The target was a DUF4873 domain-containing protein from Mycobacteriaceae, possibly a single domain of it. The site combined residues from its strands and loops, including the tail at its C terminus. Nothing here was measured: the structures and all changes in binding came from computation.

Target sequence: MSDLYDGPATVSVRGVERTVRVQLCGRLDPIDGRYHWQGTVYDALPEGTKLPQPATLSVGGSSADARITERPPQGGYSVTGVGSPPFPLPEFALT

The starting design was a 91-residue minibinder: SYSPEEIIRIHKEVIRRLVREAGLPKEAEDEMIREAEKVVRGGKDPAHYFIYAQPIVWKVFRKYRPDASYDAIYELFRLFKRLYREAIRRH

Modelled complex:
Amino acid sequence: MSDLYDGPATVSVRGVERTVRVQLCGRLDPIDGRYHWQGTVYDALPEGTKLPQPATLSVGGSSADARITERPPQGGYSVTGVGSPPFPLPEFALT
Amino acid sequence: SYSPEEIIRIHKEVIRRLVREAGLPKEAEDEMIREAEKVVRGGKDPAHYFIYAQPIVWKVFRKYRPDASYDAIYELFRLFKRLYREAIRRH
Repeated sequence: MSDLYDGPATVSVRGVERTVRVQLCGRLDPIDGRYHWQGTVYDALPEGTKLPQPATLSVGGSSADARITERPPQGGYSVTGVGSPPFPLPEFALT
Repeated sequence: SYSPEEIIRIHKEVIRRLVREAGLPKEAEDEMIREAEKVVRGGKDPAHYFIYAQPIVWKVFRKYRPDASYDAIYELFRLFKRLYREAIRRH
């Protein structure tokens, strides 16, 4: 079972921020015991961005290191990360 | 909002039930609780404590069940997720 987020985010590439739409999912990987998340960034990245590209992806008050990896044929930019995701898991939040 | 003490209490409840249902020994429970308490007291983002607890549960489970299949680990995490949701709902 995977956790899902579909909505706005901020992507930062080399310190340049963009408000973007994302669709992200994540789950625990039983092989390494770490949380893996991935998805698509749908809006344009800062001019001159080359792939693969380290980035920071933020949703609300949370941010995570990310890697923008490729442009899939269906559009957007593929993004991945390991560890705490940038999106909330509201059904499990203790805040 | 939850205090750190309330968060620790919730994690203890979840871990105790997880260990019992998974058939793990008391030593595994004690180890998981100690490590979870360190995460809470270390001030990590409370919105993601469930995420931070996963590698702890994975590491301890693998220690006591080193030959467990990936399917067994997956089922452990389905159980952990369910128990965590139930505990939050009660508090």

The binder faced the target mainly with helices 3 and 4, reaching from the target's L28 to G33 stretch, past Y35 and P85, to F92 and L94 in the tail. Each mutant was made from the best design so far, the template, and compared with it.

## Mutant 1: positions 4, 33 and 74

This mutant combined P to K at position 4, I to V at position 33 and Y to R at position 74. Only Y74, on helix 4, had a steady target contact, resting against R27.

Predicted affinity rose sharply, and all three substitutions entered the template. K4 and V33 made no steady contact, while R74 lay against the target's P30, close to the like charge of R27. The contacts did not explain the gain, and no single substitution could be credited.

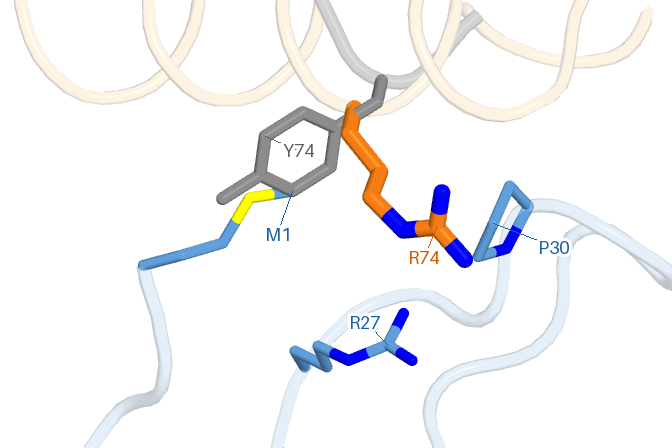
Y to R at binder position 74 beside target M1, R27 and P30, with the old side chain gray, the new one orange and target residues blue. In every panel, a dashed line is a polar contact in that particular model; only those that persist from model to model count as bonds in the text.

## Mutant 2: position 2

Y became F at position 2, in the binder's opening loop. The tyrosine had leaned on the target's L94 and made a backbone hydrogen bond with T95.

The result was a predicted gain, and F2 was carried forward. It kept the L94 contact without that bond, while binder A47 and H48 picked up target P88 and S84. A ring with no hydroxyl may have suited the greasy leucine better.

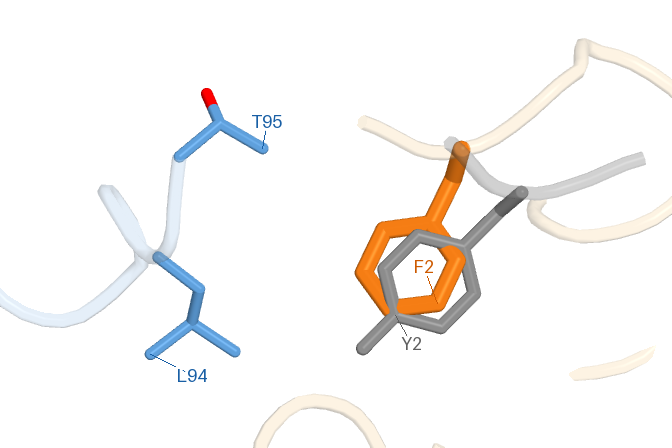
Y to F at position 2, with target L94 and T95.

## Mutant 3: position 55

Here the substitution was P to L at position 55 in helix 3, where proline only grazed the target's G33.

Predicted affinity fell steeply, and the template stood. The complex could not be modelled with confidence. Perhaps leucine was too bulky for a spot so near the target's backbone.

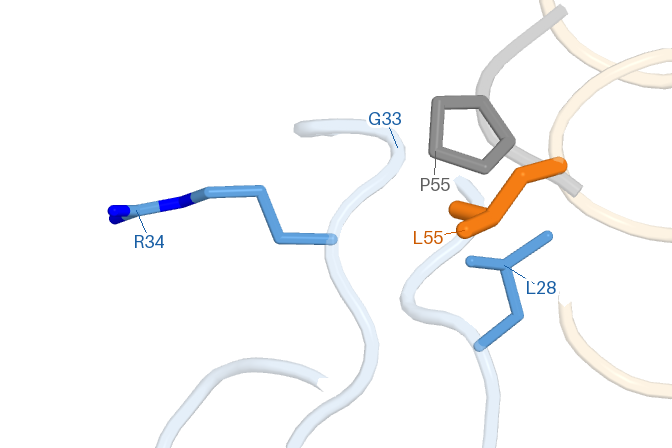
P to L at position 55, with target L28, G33 and R34.

## Mutant 4: positions 50, 52 and 58

Helix 3 received F to L at position 50, Y to F at position 52 and W to R at position 58. F50 had rested on the target's F92, and Y52 had brushed S84. W58 had covered D32 and G33 and hydrogen-bonded to the backbone of P30.

A large predicted loss ruled this mutant out, and no reliable binding geometry emerged. Losing aromatic rings at both 50 and 58 was a plausible cause, though the substitutions could not be separated.

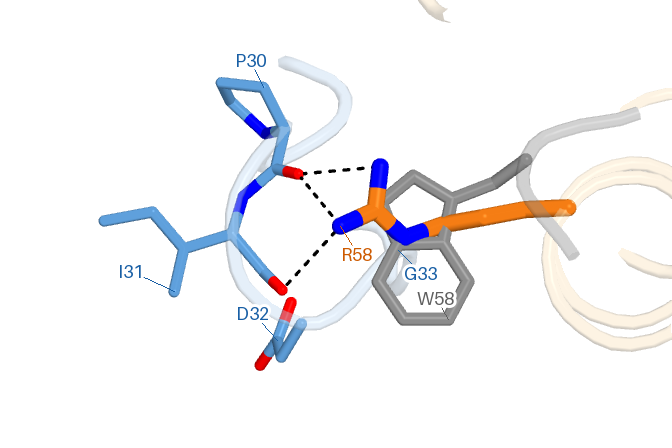
W to R at position 58, with target P30, I31, D32 and G33.

## Mutant 5: position 88

I was replaced by T at position 88, where helix 4 met the target's L94.

Predicted affinity dropped a long way, so I88 stayed. Threonine only skimmed E91 and F92, and binder R85 lost its hold on F92. A smaller, polar side chain probably made a poor partner for the hydrophobic part of the tail.

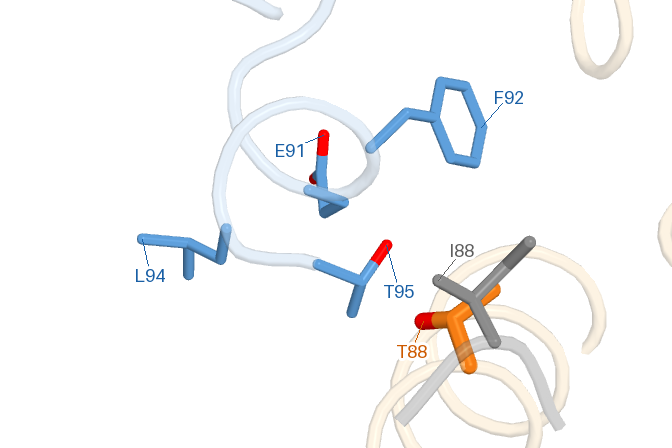
I to T at position 88, with target E91, F92, L94 and T95.

## Mutant 6: position 51

This mutant carried I to A at position 51. The isoleucine, on helix 3, had nestled among the target's Y35, P85 and L89.

The predicted loss was severe, with no dependable placement of the binder, and the template was kept. A methyl group presumably could not fill the space among those residues.

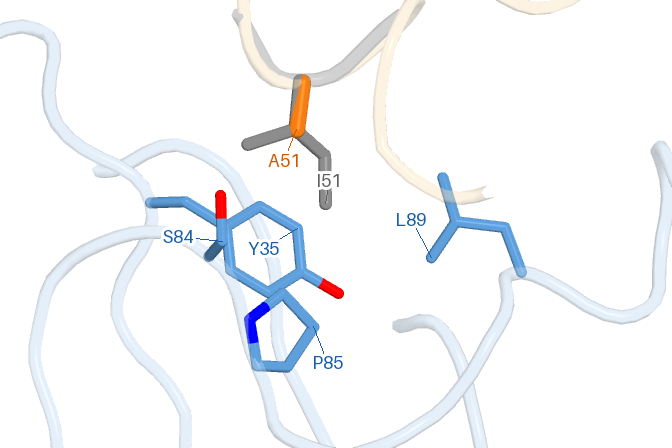
I to A at position 51, laid onto the template's pose, with target Y35, S84, P85 and L89.

## Mutant 7: position 50

F was changed to W at position 50, whose ring had lain against the target's F92.

Predicted affinity fell heavily, and F50 remained. Tryptophan reached Y35 and L89 as well as F92, but binder I51 lost L89. The larger ring may have crowded its neighbour, so touching more of the target did not mean fitting it better.

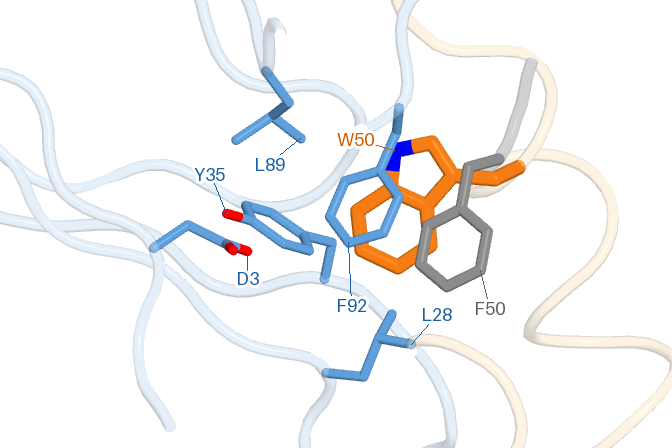
F to W at position 50, with target D3, L28, Y35, L89 and F92.

## Mutant 8: position 55

The substitution was P to A at position 55, where proline had lightly touched the target's G33.

This brought a predicted gain, and A55 joined the template. Alanine just brushed L28 and G33. Elsewhere, binder I7 and I10 settled on L94 and F2 on T95, although K81 lost its salt bridge to target D3. Alanine probably relieved proline's strain on the helix without bringing leucine's bulk.

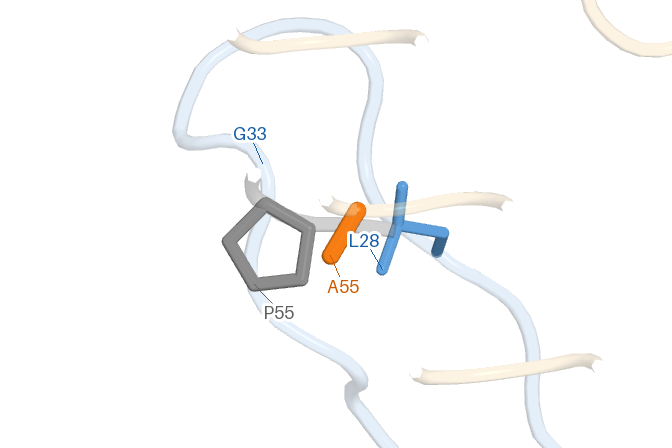
P to A at position 55, with target L28 and G33.

## Mutant 9: position 84

Y gave way to M at position 84 on helix 4, where tyrosine had pressed against the target's F92.

Predicted affinity fell, and Y84 was retained. Methionine still met F92, but binder F2 lost T95 and I10 lost L94. A flexible chain may have supported the tail less well than a flat ring.

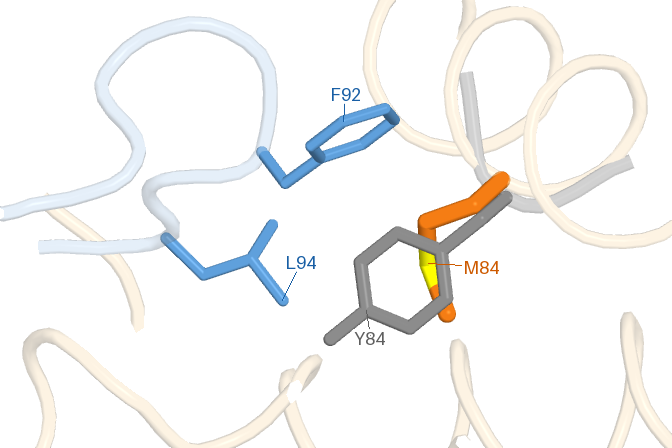
Y to M at position 84, with target F92 and L94.

## Mutant 10: position 88

Next came I to V at position 88. In this template, isoleucine touched both F92 and L94 of the target.

Predicted affinity held level, and the template did not change. Valine preserved both contacts. Since valine and threonine are similar in size, the earlier predicted loss with threonine likely reflected polarity.

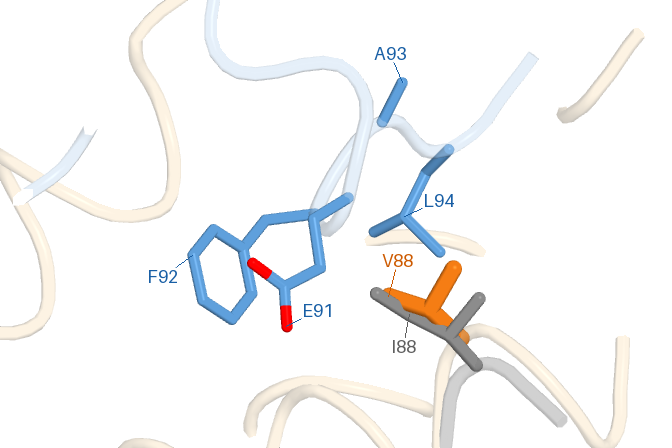
I to V at position 88, with target E91, F92, A93 and L94.

## Mutant 11: positions 45, 50 and 70

The substitutions were D to S at position 45, F to L at position 50 and Y to F at position 70. D45, in a loop, had hydrogen-bonded to the target's S62. F50 had touched F92, and Y70 had rested on P30 and I31.

Together they gave a large predicted loss, and none was kept. F70 held the old contacts, but S45 had no steady partner and L50 moved to L89. Binder F2, I7 and I10 all let go of L94. The tail seemed to have shifted, though no one substitution could be blamed.

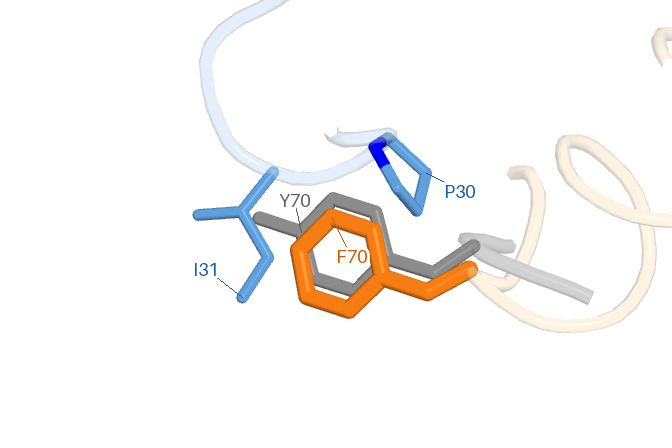
Y to F at position 70, with target P30 and I31.

## Mutant 12: position 74

R was swapped for L at position 74, where arginine had leaned on the target's P30.

There was no clear change in predicted affinity, so R74 stayed. Leucine also met P30, and binder Y70 gained a hydrogen bond to target R27. The positive charge appeared dispensable.

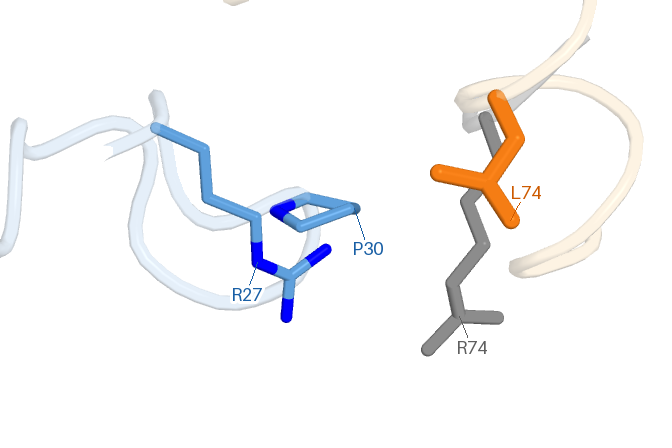
R to L at position 74, with target R27 and P30.

## Mutant 13: position 58

This time W became V at position 58. Tryptophan had spanned the target's P30, D32 and G33 while hydrogen-bonding to the P30 backbone.

Predicted affinity plunged, and the template stood. Valine scarcely reached G33, and new hydrogen bonds from binder R62 to the P30 and I31 backbone did not compensate. The indole probably mattered because it offered both a broad face and a hydrogen-bond donor.

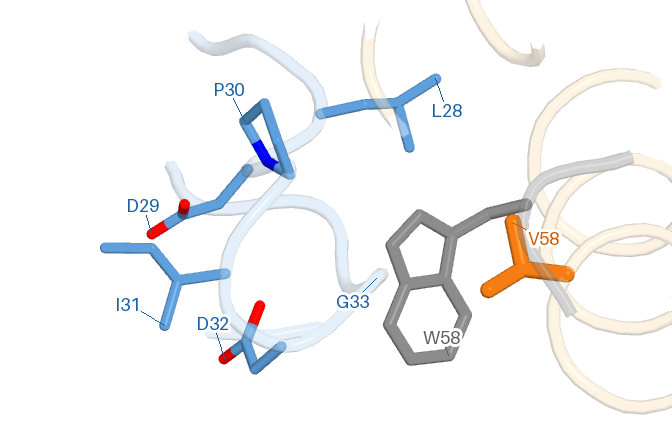
W to V at position 58, with target L28, D29, P30, I31, D32 and G33.

## Mutant 14: positions 45, 55 and 73

This mutant joined D to F at position 45, A to L at position 55 and I to R at position 73. D45 had bonded to the target's S62, A55 had grazed L28 and G33, and I73 had sat against P30.

The predicted loss was large, the binder's placement was uncertain, and the mutant was dropped. L55 alone had done the same in an earlier template, so little could be learned about the other two substitutions.

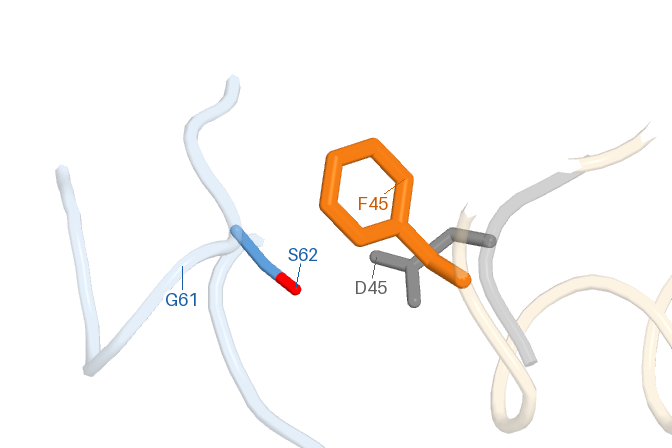
D to F at position 45, laid onto the template's pose, with target G61 and S62.

## Mutant 15: position 45

D was changed to N at position 45, the hydrogen-bond partner of the target's S62.

Predicted affinity was essentially unchanged, and D45 remained. Asparagine kept the bond, suggesting that a neutral polar group served as well as a charged one.

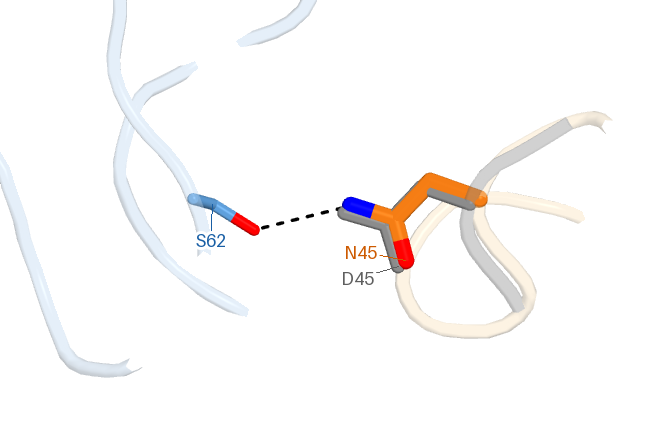
D to N at position 45, with target S62.

## Mutant 16: position 84

Here Y became R at position 84, replacing the ring that had met the target's F92.

A steep predicted loss left the template in place. Arginine only brushed E91, and binder F2 and I10 came away from L94. Set beside the milder result with methionine, this suggested that the position needed a nonpolar surface, preferably aromatic.

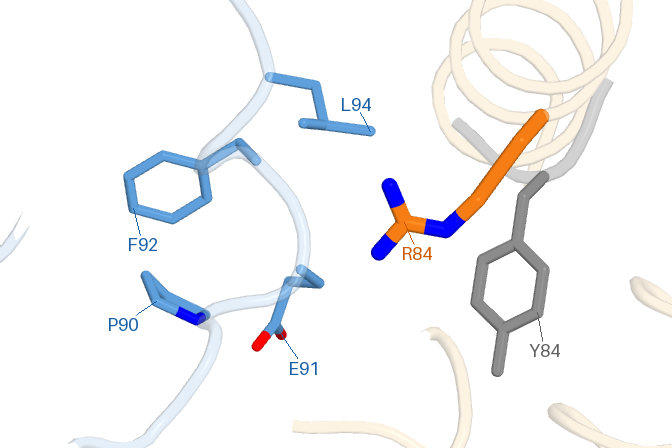
Y to R at position 84, with target P90, E91, F92 and L94.

## Mutant 17: position 74

R was replaced by S at position 74, where arginine had lain against the target's P30.

Predicted affinity neither rose nor fell appreciably, and R74 stayed. Serine hardly reached P30, while binder Y70 again bonded to target R27. This position seemed to contribute little.

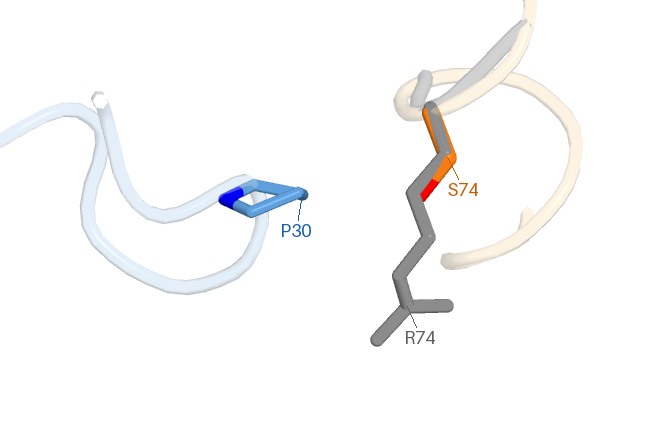
R to S at position 74, with target P30.

## The best design and what the target favored

The best design was mutant 8, which carried F2, K4, V33, A55 and R74. It showed a large predicted gain over the start, with a confidently modelled interface.

Final sequence: SFSKEEIIRIHKEVIRRLVREAGLPKEAEDEMVREAEKVVRGGKDPAHYFIYAQAIVWKVFRKYRPDASYDAIRELFRLFKRLYREAIRRH

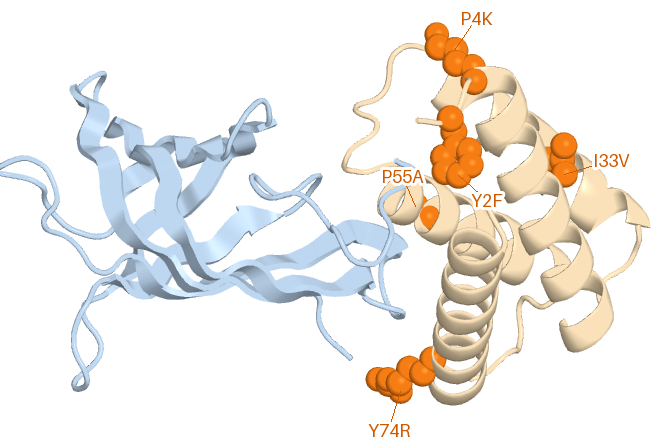
The whole final complex, with the target pale blue, the binder pale orange and the side chains that differ from the start as orange spheres.

The predictions favored a close hydrophobic fit around the target's F92 and L94, with F at binder positions 2 and 50, an aromatic Y at 84, and I or V at 88. They also favored I51 among the target's Y35, P85 and L89, W58 across its P30 loop, and a small, helix-friendly A at 55. Position 45 accepted D or N opposite target S62, and position 74 tolerated R, L or S.

The changes to avoid, by these predictions, were extra bulk at 50 or 55, small side chains at 51 or 58, and charged or polar replacements at 84 or 88.